# A nanobody against a Sphingomonas HTH iclR-type domain-containing protein

Target sequence: MLPKELFAEPGWDLLLELFVADSNGHRLTARDVSDRANIPPTVLSRWLIHLTEIGFIVGDGDGNLDDLLTLSGKALDSIESVMSKANDLREAVS

Starting nanobody, numbered sequentially along the chain: QVQLVESGGGSVQAGGSLRLSCAASGKTDIIKTLGWFRQAPGKEREGVAALGTRSGSTYYADSVKGRFTVSLDNAKNTVYLQMNSLKPEDTALYYCAAKLWNFFPPLDEEGYTYWGQGTQVTVSA

Computed backbone of the complex, before any changes:
């Protein structure tokens, strides 16, 4: 289950960019995410801090914009759970 | 997630030396930079020294270059600030801080997530 605060727009956009890239066999740097999701580095840092604290993100370097970002298995499971819930709601619409 | 505890503060005469310690505990593997900050009465808190935990890179404020040395003991998860040739102007409450991402300059307090309670350094003329 994703924390409630991650559904704030920048947090979800960040996770989706990483999730889509991972699904396509690609890894993105923090700079790539900033550019693709249109998230300023100041905002990105606050989200990456939070995601690191909850074990959703692992950076592969010194914590710089050029670090490759990796979603943890915990993050992948949580995002897939949200996606499954959204699908259930679509099916339930009368 | 991370706790920081400073020690080693005290009173010393100008020209003397002190060594501050900051022990990190908890999820210390996520720390990318450890920094020392200080705040004199009535002044803004300012960056003093910082050390990248993976790179080993060190950074110093101009006012302390050549006098202060930051170092890390990875086995103890402890960062040190060796302060030599102390001046009355160095009198301040000294804070240890930890940063998880290095998007901003290492001596800028923005981006530092975890902070200690501070240890007082007093340098008398």
């Amino acid at each position: 289950m994703l924390p409630k605060e991650l559904f704030a727009e920048p947090g979800w956009d960040l996770l989706l960019e990483l999730f889509v890239a991972d699904s396509n066999g690609h890894r993105l740097t923090a700079r790539d995410v900033s550019d693709r999701a249109n998230i300023p580095p100041t905002v990105l840092s606050r989200w990456l801090i939070h995601l690191t604290e909850i074990g959703f993100i692992v950076g592969d370097g010194d914590g710089n914009l050029d670090d490759l970002l990796t979603l943890s298995g915990k993050a992948l499971d949580s995002i897939e759970s949200v996606m499954s819930k959204a699908n259930d709601l679509r099916e339930a619409v009368s | 997630q991370v706790q920081l505890v400073e020690s080693g503060g005290g009173s010393v005469q100008a020209g003397g030396s002190l060594r501050l310690s900051c022990a990190a505990s908890g999820k210390t593997d996520i720390i990318k930079t450890l920094g020392w900050f200080r705040q004199a009465p009535g002044k803004e808190r300012e960056g003093v020294a910082a050390l990248g935990t993976r790179s080993g890179s060190t950074y110093y404020a101009d006012s302390v270059k050549g006098r202060f040395t930051v170092s890390l003991d990875n086995a103890k998860n402890t960062v040190y600030l060796q302060m030599n040739s102390l001046k009355p102007e160095d009198t301040a409450l000294y804070y240890c801080a930890a940063k998880l991402w290095n998007f901003f300059p290492p001596l800028d307090e923005e981006g530092y997530t975890y902070w200690g309670q501070g240890t007082q350094v007093t340098v008398s003329a």

All structures and outcomes described here are computed predictions, and none has been measured.

## The flanks of the site and the CDR3 loop

Introducing K32Q and T113R into the binder raises its predicted affinity. In CDR1, Gln32 rests against the target's Asp62 and Gly63 as lysine did. In CDR3, Thr113 only grazed the target's Ile49 and Glu53, whereas Arg113 lies against Ile49 and forms a salt bridge with Glu53. That charge pair is a plausible source of the gain, though the mutations are not separated here. This mutant becomes the working design.

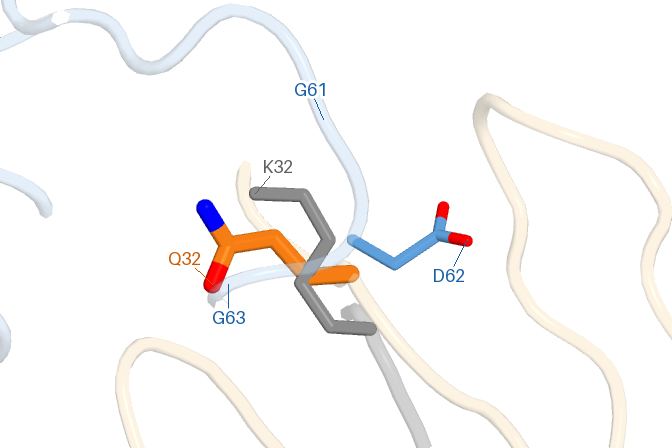
K32Q beside target Gly61, Asp62 and Gly63, with the old side chain gray, the new one orange and target residues blue. These views use one predicted model apiece and draw its polar contacts as dashes; some don't hold up in repeat predictions, and the text doesn't count them.

It seems that T33Y with F103R is highly unfavorable to modelled binding, and the mutant cannot be placed reliably on the target. Thr33 in CDR1 only brushed the target's Asp62, but Phe103 in CDR3 sat among its Pro41, Ser45, Asn64 and Leu65. A charge may suit this partly nonpolar surface poorly, although the bulky Tyr33 could also contribute.

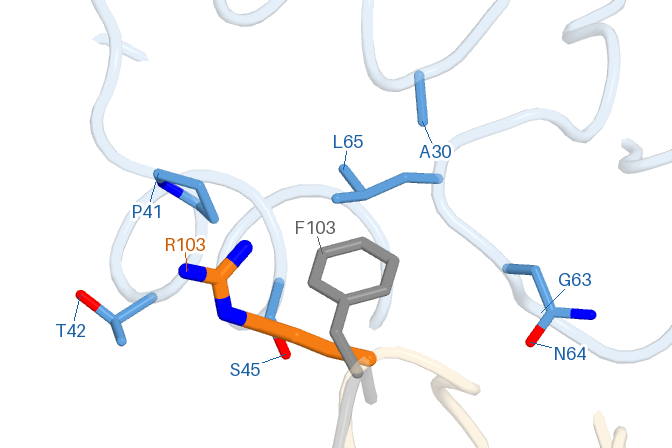
F103R laid onto the earlier design's pose, near target Pro41, Ser45, Asn64 and Leu65.

In silico, the F104D mutant's affinity improves over the working design. Neither side chain at this CDR3 position keeps a steady hold on the target, so the contacts do not explain the gain. Asp104 is carried forward.

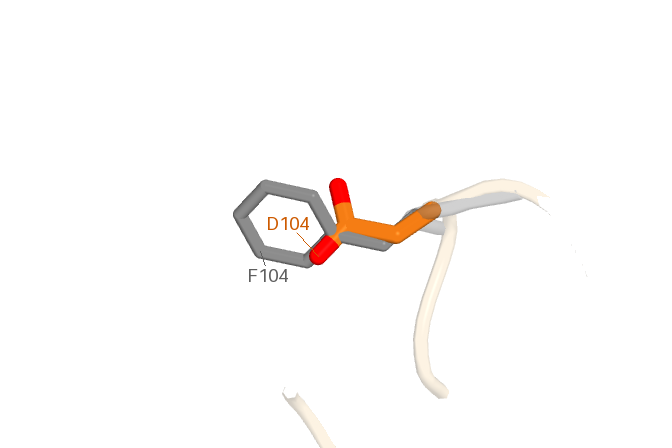
F104D, with no target residue close enough to be drawn.

## The target's loop around Asp62

Introducing Q32R sharply lowers predicted affinity. Arg32 keeps glutamine's contacts with the target's Asp62 and Gly63 and adds hydrogen bonds to the backbone of Gly59 and Gly61, while the binder's Trp101 loses a backbone hydrogen bond to target Ser45. The binder's Arg54 already occupies the same stretch of loop, so the two positive side chains may crowd or repel each other.

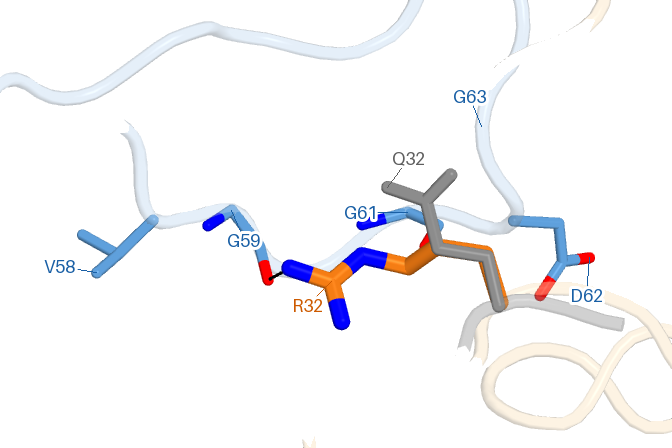
Q32R beside target Gly59, Gly61, Asp62 and Gly63.

G52L, in CDR2, appears unfavorable to computed binding. Leucine presses against the target's Asp62, which glycine hardly reached. The binder's Arg54 trades its hydrogen bond with Asp62 for one to the backbone of Gly61, and its Trp101 loses touch with target Asp67. The added bulk may unsettle these neighbors, and Gly52 stays.

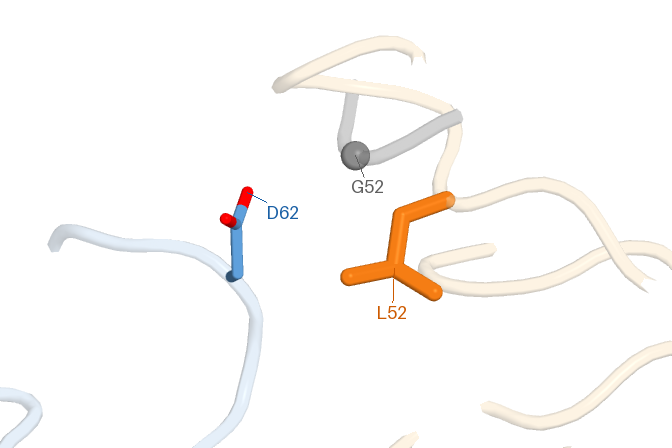
G52L beside target Asp62.

## The helical face and its margins

In silico, the affinity of the F103V, E110K and R113S mutant falls far below that of the working design, and no dependable complex emerges. In CDR3, valine shrinks the aromatic anchor, serine removes the charge that paired with the target's Glu53, and lysine reverses a charge that had no steady partner. Their individual costs cannot be told apart.

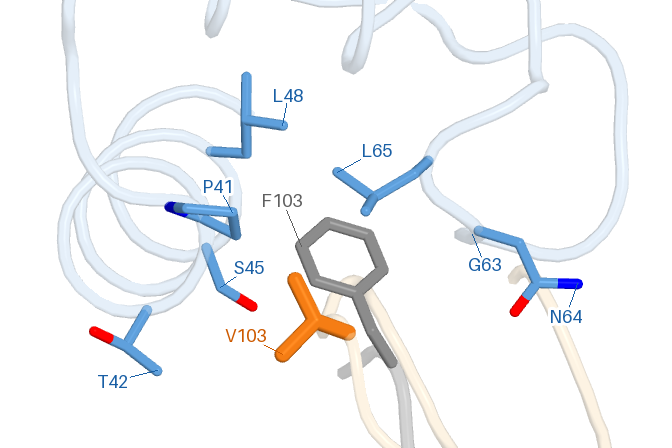
F103V near target Pro41, Ser45, Leu48, Asn64 and Leu65.

Introducing I30V into CDR1 lowers predicted affinity. Both side chains lean on the target's Thr52, so the contact survives. Valine is one carbon shorter and perhaps covers the threonine less fully.

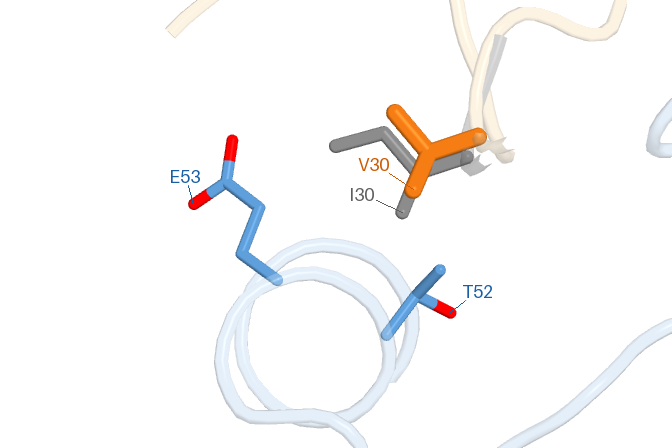
I30V beside target Thr52 and Glu53.

Placed in the working design, G52L with R113T seems unfavorable to modelled binding. Leu52 again meets the target's Asp62, while Thr113 gives up the salt bridge to Glu53 and scarcely reaches Ile49. Since G52L is a setback alone, this mutant does not establish what the salt bridge is worth.

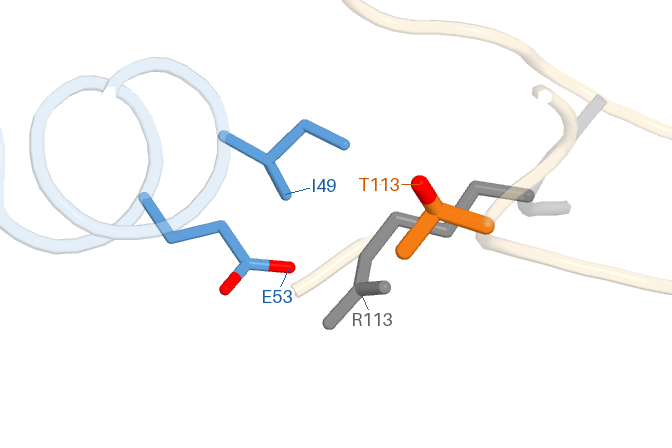
R113T beside target Ile49 and Glu53.

## The center of the interface

The computed affinity of the N102R and F103Y mutant declines steeply, and its position on the target is uncertain. The binder's Asn102 only skimmed target Ser45 and Gly63. A long, charged residue here and a hydroxyl on the adjacent ring may be more than the site can accommodate.

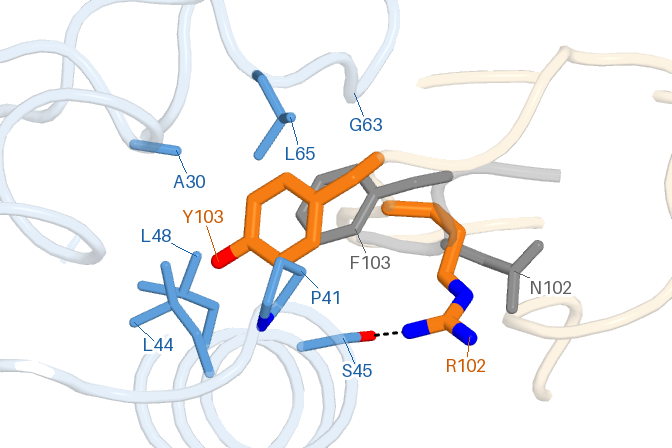
F103Y and N102R near target Pro41, Leu44, Ser45, Leu48, Gly63 and Leu65.

Introducing Q32W, G52S and W101L greatly lowers predicted affinity and leaves no convincing binding mode. Trp101 in CDR3 spanned the target's Leu48, Ile49, Gly59, Gly63, Asp67 and Leu69 and hydrogen-bonded to Thr52. Leucine offers neither that broad surface nor a side-chain donor. It is a likely cause, but the two larger residues introduced near target Asp62 may also matter.

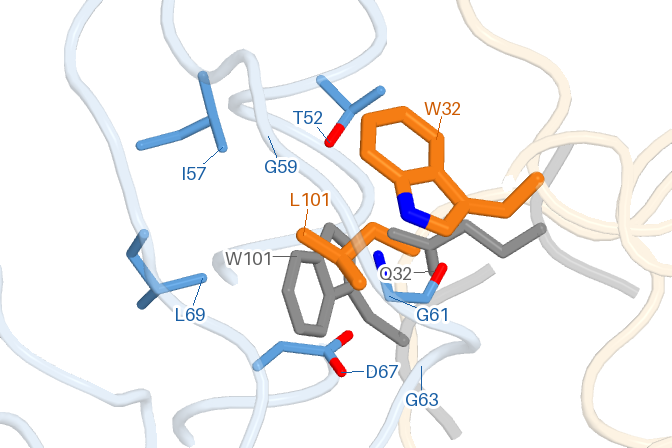
W101L and Q32W near target Thr52, Gly59, Gly61, Gly63, Asp67 and Leu69.

S55M with F103E appears strongly unfavorable to modelled binding, and the mutant finds no well-defined placement. Ser55 in CDR2 bonded to the target's Asp62 through both backbone and side chain. Methionine lacks its hydroxyl, and glutamate puts a charge where a ring met target Pro41 and Leu65. Either change could be costly.

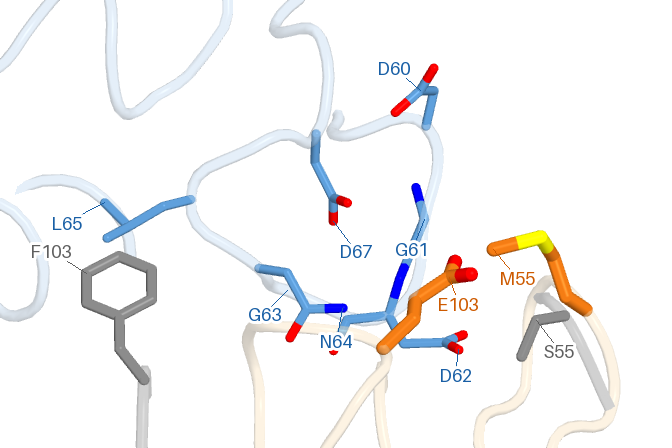
F103E and S55M laid onto the earlier design's pose, near target Asp62, Gly63, Asn64 and Leu65.

## CDR1 and CDR2 against Gly61 and Asp62

In silico, the Q32R, G52L and R54V mutant's affinity improves over the working design. Arg32 hydrogen-bonds to the backbone of the target's Gly61, Leu52 rests on Asp62, and Val54 replaces arginine's polar bonds with close packing against both. The binder's Asn102 also gains hydrogen bonds to the backbone of target Asp62 and Gly63.

Q32R and G52L each fared worse beside Arg54, so a short residue at 54 plausibly makes room for them. R54V is not tested alone. All three mutations enter the working design.

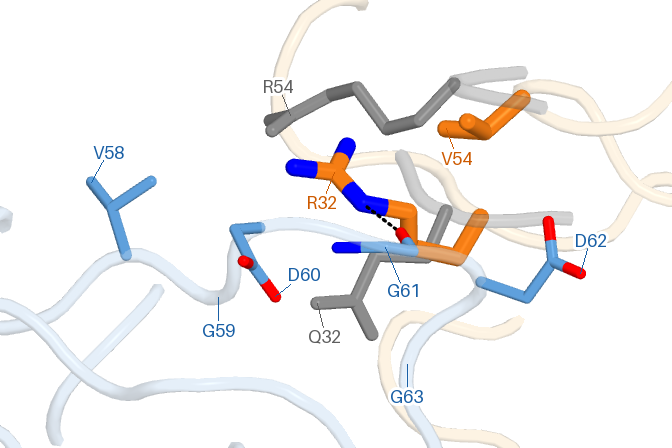
Q32R and R54V beside target Gly59, Gly61, Asp62 and Gly63.

Introducing R32K, L52G and V54R, which restores the starting residues, sharply lowers predicted affinity. Lys32 lacks the hydrogen bond to the target's Gly61, Gly52 loses Asp62, and Arg54 bonds to the backbone of Asp60 and Gly61. The binder's Ser55 also loses its side-chain bond to Asp62. The result supports treating these three positions as a unit.

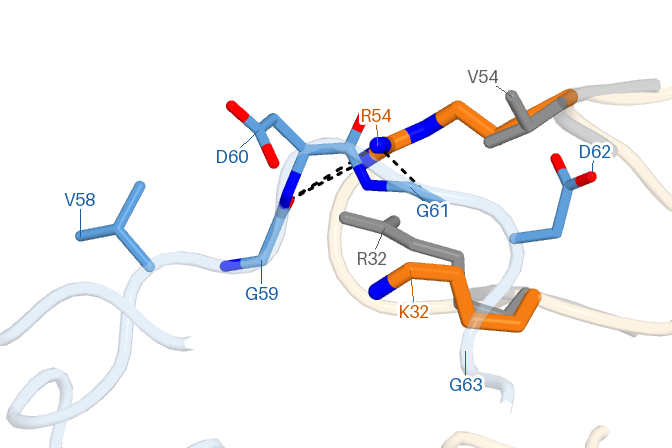
R32K and V54R beside target Asp60, Gly61, Asp62 and Gly63.

It seems that S55L is highly unfavorable to computed binding. Leucine touches the target's Asp62 but makes neither of serine's hydrogen bonds, and the binder's Phe103 slips off target Pro41. This single change suggests that the carboxylate needs a small polar partner here.

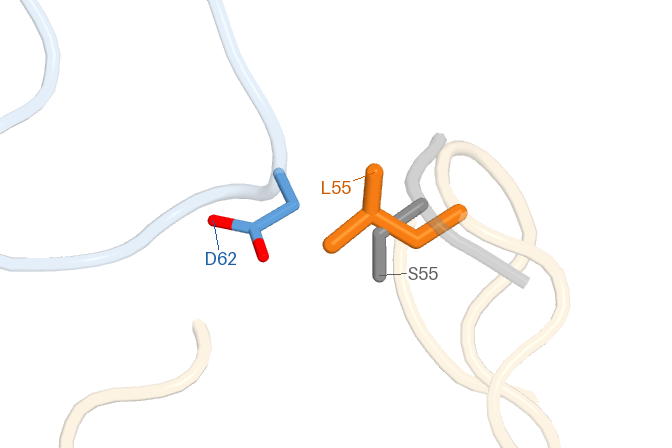
S55L beside target Asp62.

## CDR3 and its neighbors along the helix

In silico, the F103Y mutant's affinity drops far below that of the working design. Phe103 by now contacts the target's Pro41, Leu44, Ser45, Leu48, Asn64 and Leu65, whereas tyrosine keeps only Ser45, Leu48 and Leu65. One added hydroxyl apparently prevents the ring from seating fully.

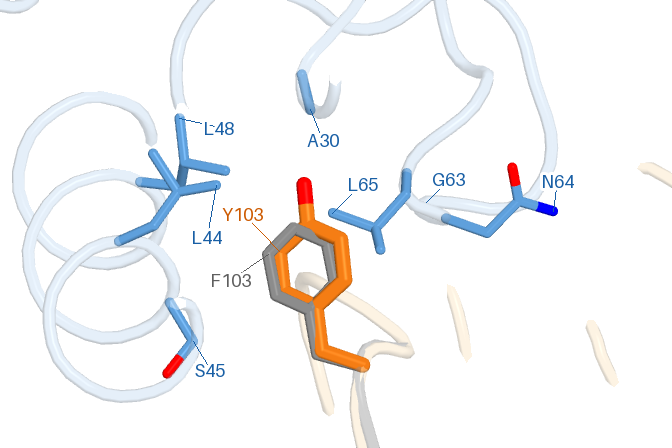
F103Y near target Leu44, Ser45, Leu48, Asn64 and Leu65.

Introducing S55T, L100I and G111S greatly lowers predicted affinity. Thr55 keeps the backbone hydrogen bond to the target's Asp62 but loses the side-chain one, despite having a hydroxyl. In CDR3, Ile100 contacts target Ile49 in place of Thr52, and Ser111 loses glycine's faint touch on Ile49. The changes are chemically modest, and none can be singled out.

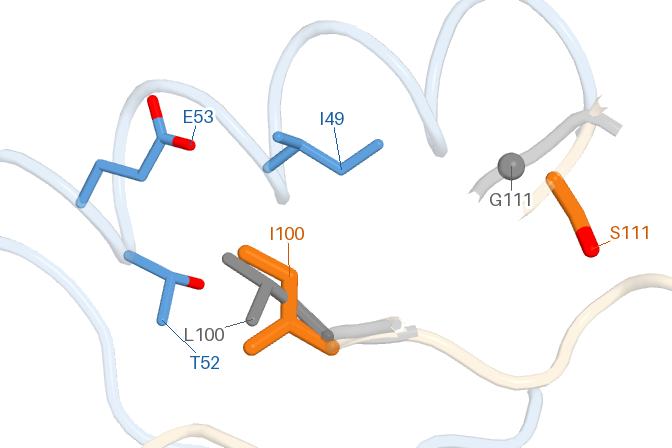
L100I and G111S near target Ile49, Thr52 and Glu53.

R32Q with L100F appears strongly unfavorable to modelled binding. Phe100 extends leucine's contact with the target's Thr52 to Ile49 and Glu53, but Gln32 loses the hydrogen bond to Gly61. The binder's Trp101 and Asn102 also lose their bonds to the backbone of target Leu48, Asp62 and Gly63. The wider packing may come at the cost of a displaced CDR3.

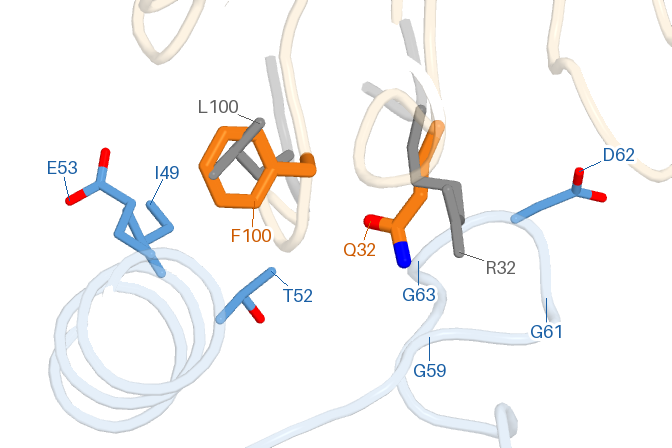
R32Q and L100F near target Ile49, Thr52, Glu53, Gly61 and Asp62.

## What the target asks of a binder

The best design carries K32R, G52L, R54V, F104D and T113R. It is predicted to bind far better than the starting nanobody, with a confidently modelled interface.

Final sequence: QVQLVESGGGSVQAGGSLRLSCAASGKTDIIRTLGWFRQAPGKEREGVAALLTVSGSTYYADSVKGRFTVSLDNAKNTVYLQMNSLKPEDTALYYCAAKLWNFDPPLDEEGYRYWGQGTQVTVSA

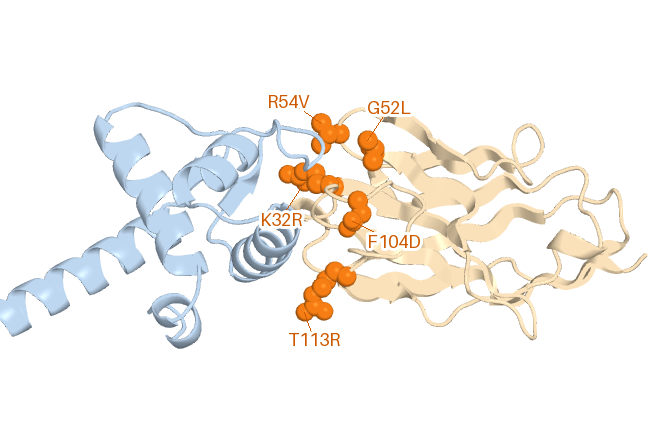
The final complex, with the target pale blue, the binder pale orange and side chains that differ from the start as orange spheres.

The predictions favor two aromatic anchors in CDR3. Trp101 covers the target's Leu48, Ile49 and Leu69 and hydrogen-bonds to Thr52, while Phe103 fits among Pro41, Leu44, Leu48 and Leu65. Every mutant that replaces either fares much worse, although only F103Y is tested alone. Between them, Asn102 holds the target's loop backbone.

At the target's Gly61 and Asp62, the favored arrangement is Arg32 as a hydrogen-bond donor, nonpolar Leu52 and Val54 for packing, and a small hydroxyl at Ser55. Along the helix, the predictions favor Ile30 and Leu100 against target Thr52, with Arg113 and Tyr114 as partners for Glu53. They also prefer aspartate to phenylalanine at binder position 104, for reasons the contacts do not reveal.

The models argue against polar additions to the ring at 103, bulk at 55, a shorter side chain at 30, and keeping Arg54 beside Arg32 or Leu52. Added contacts alone do not ensure a predicted gain, because a side chain must also suit its neighbors in the binder.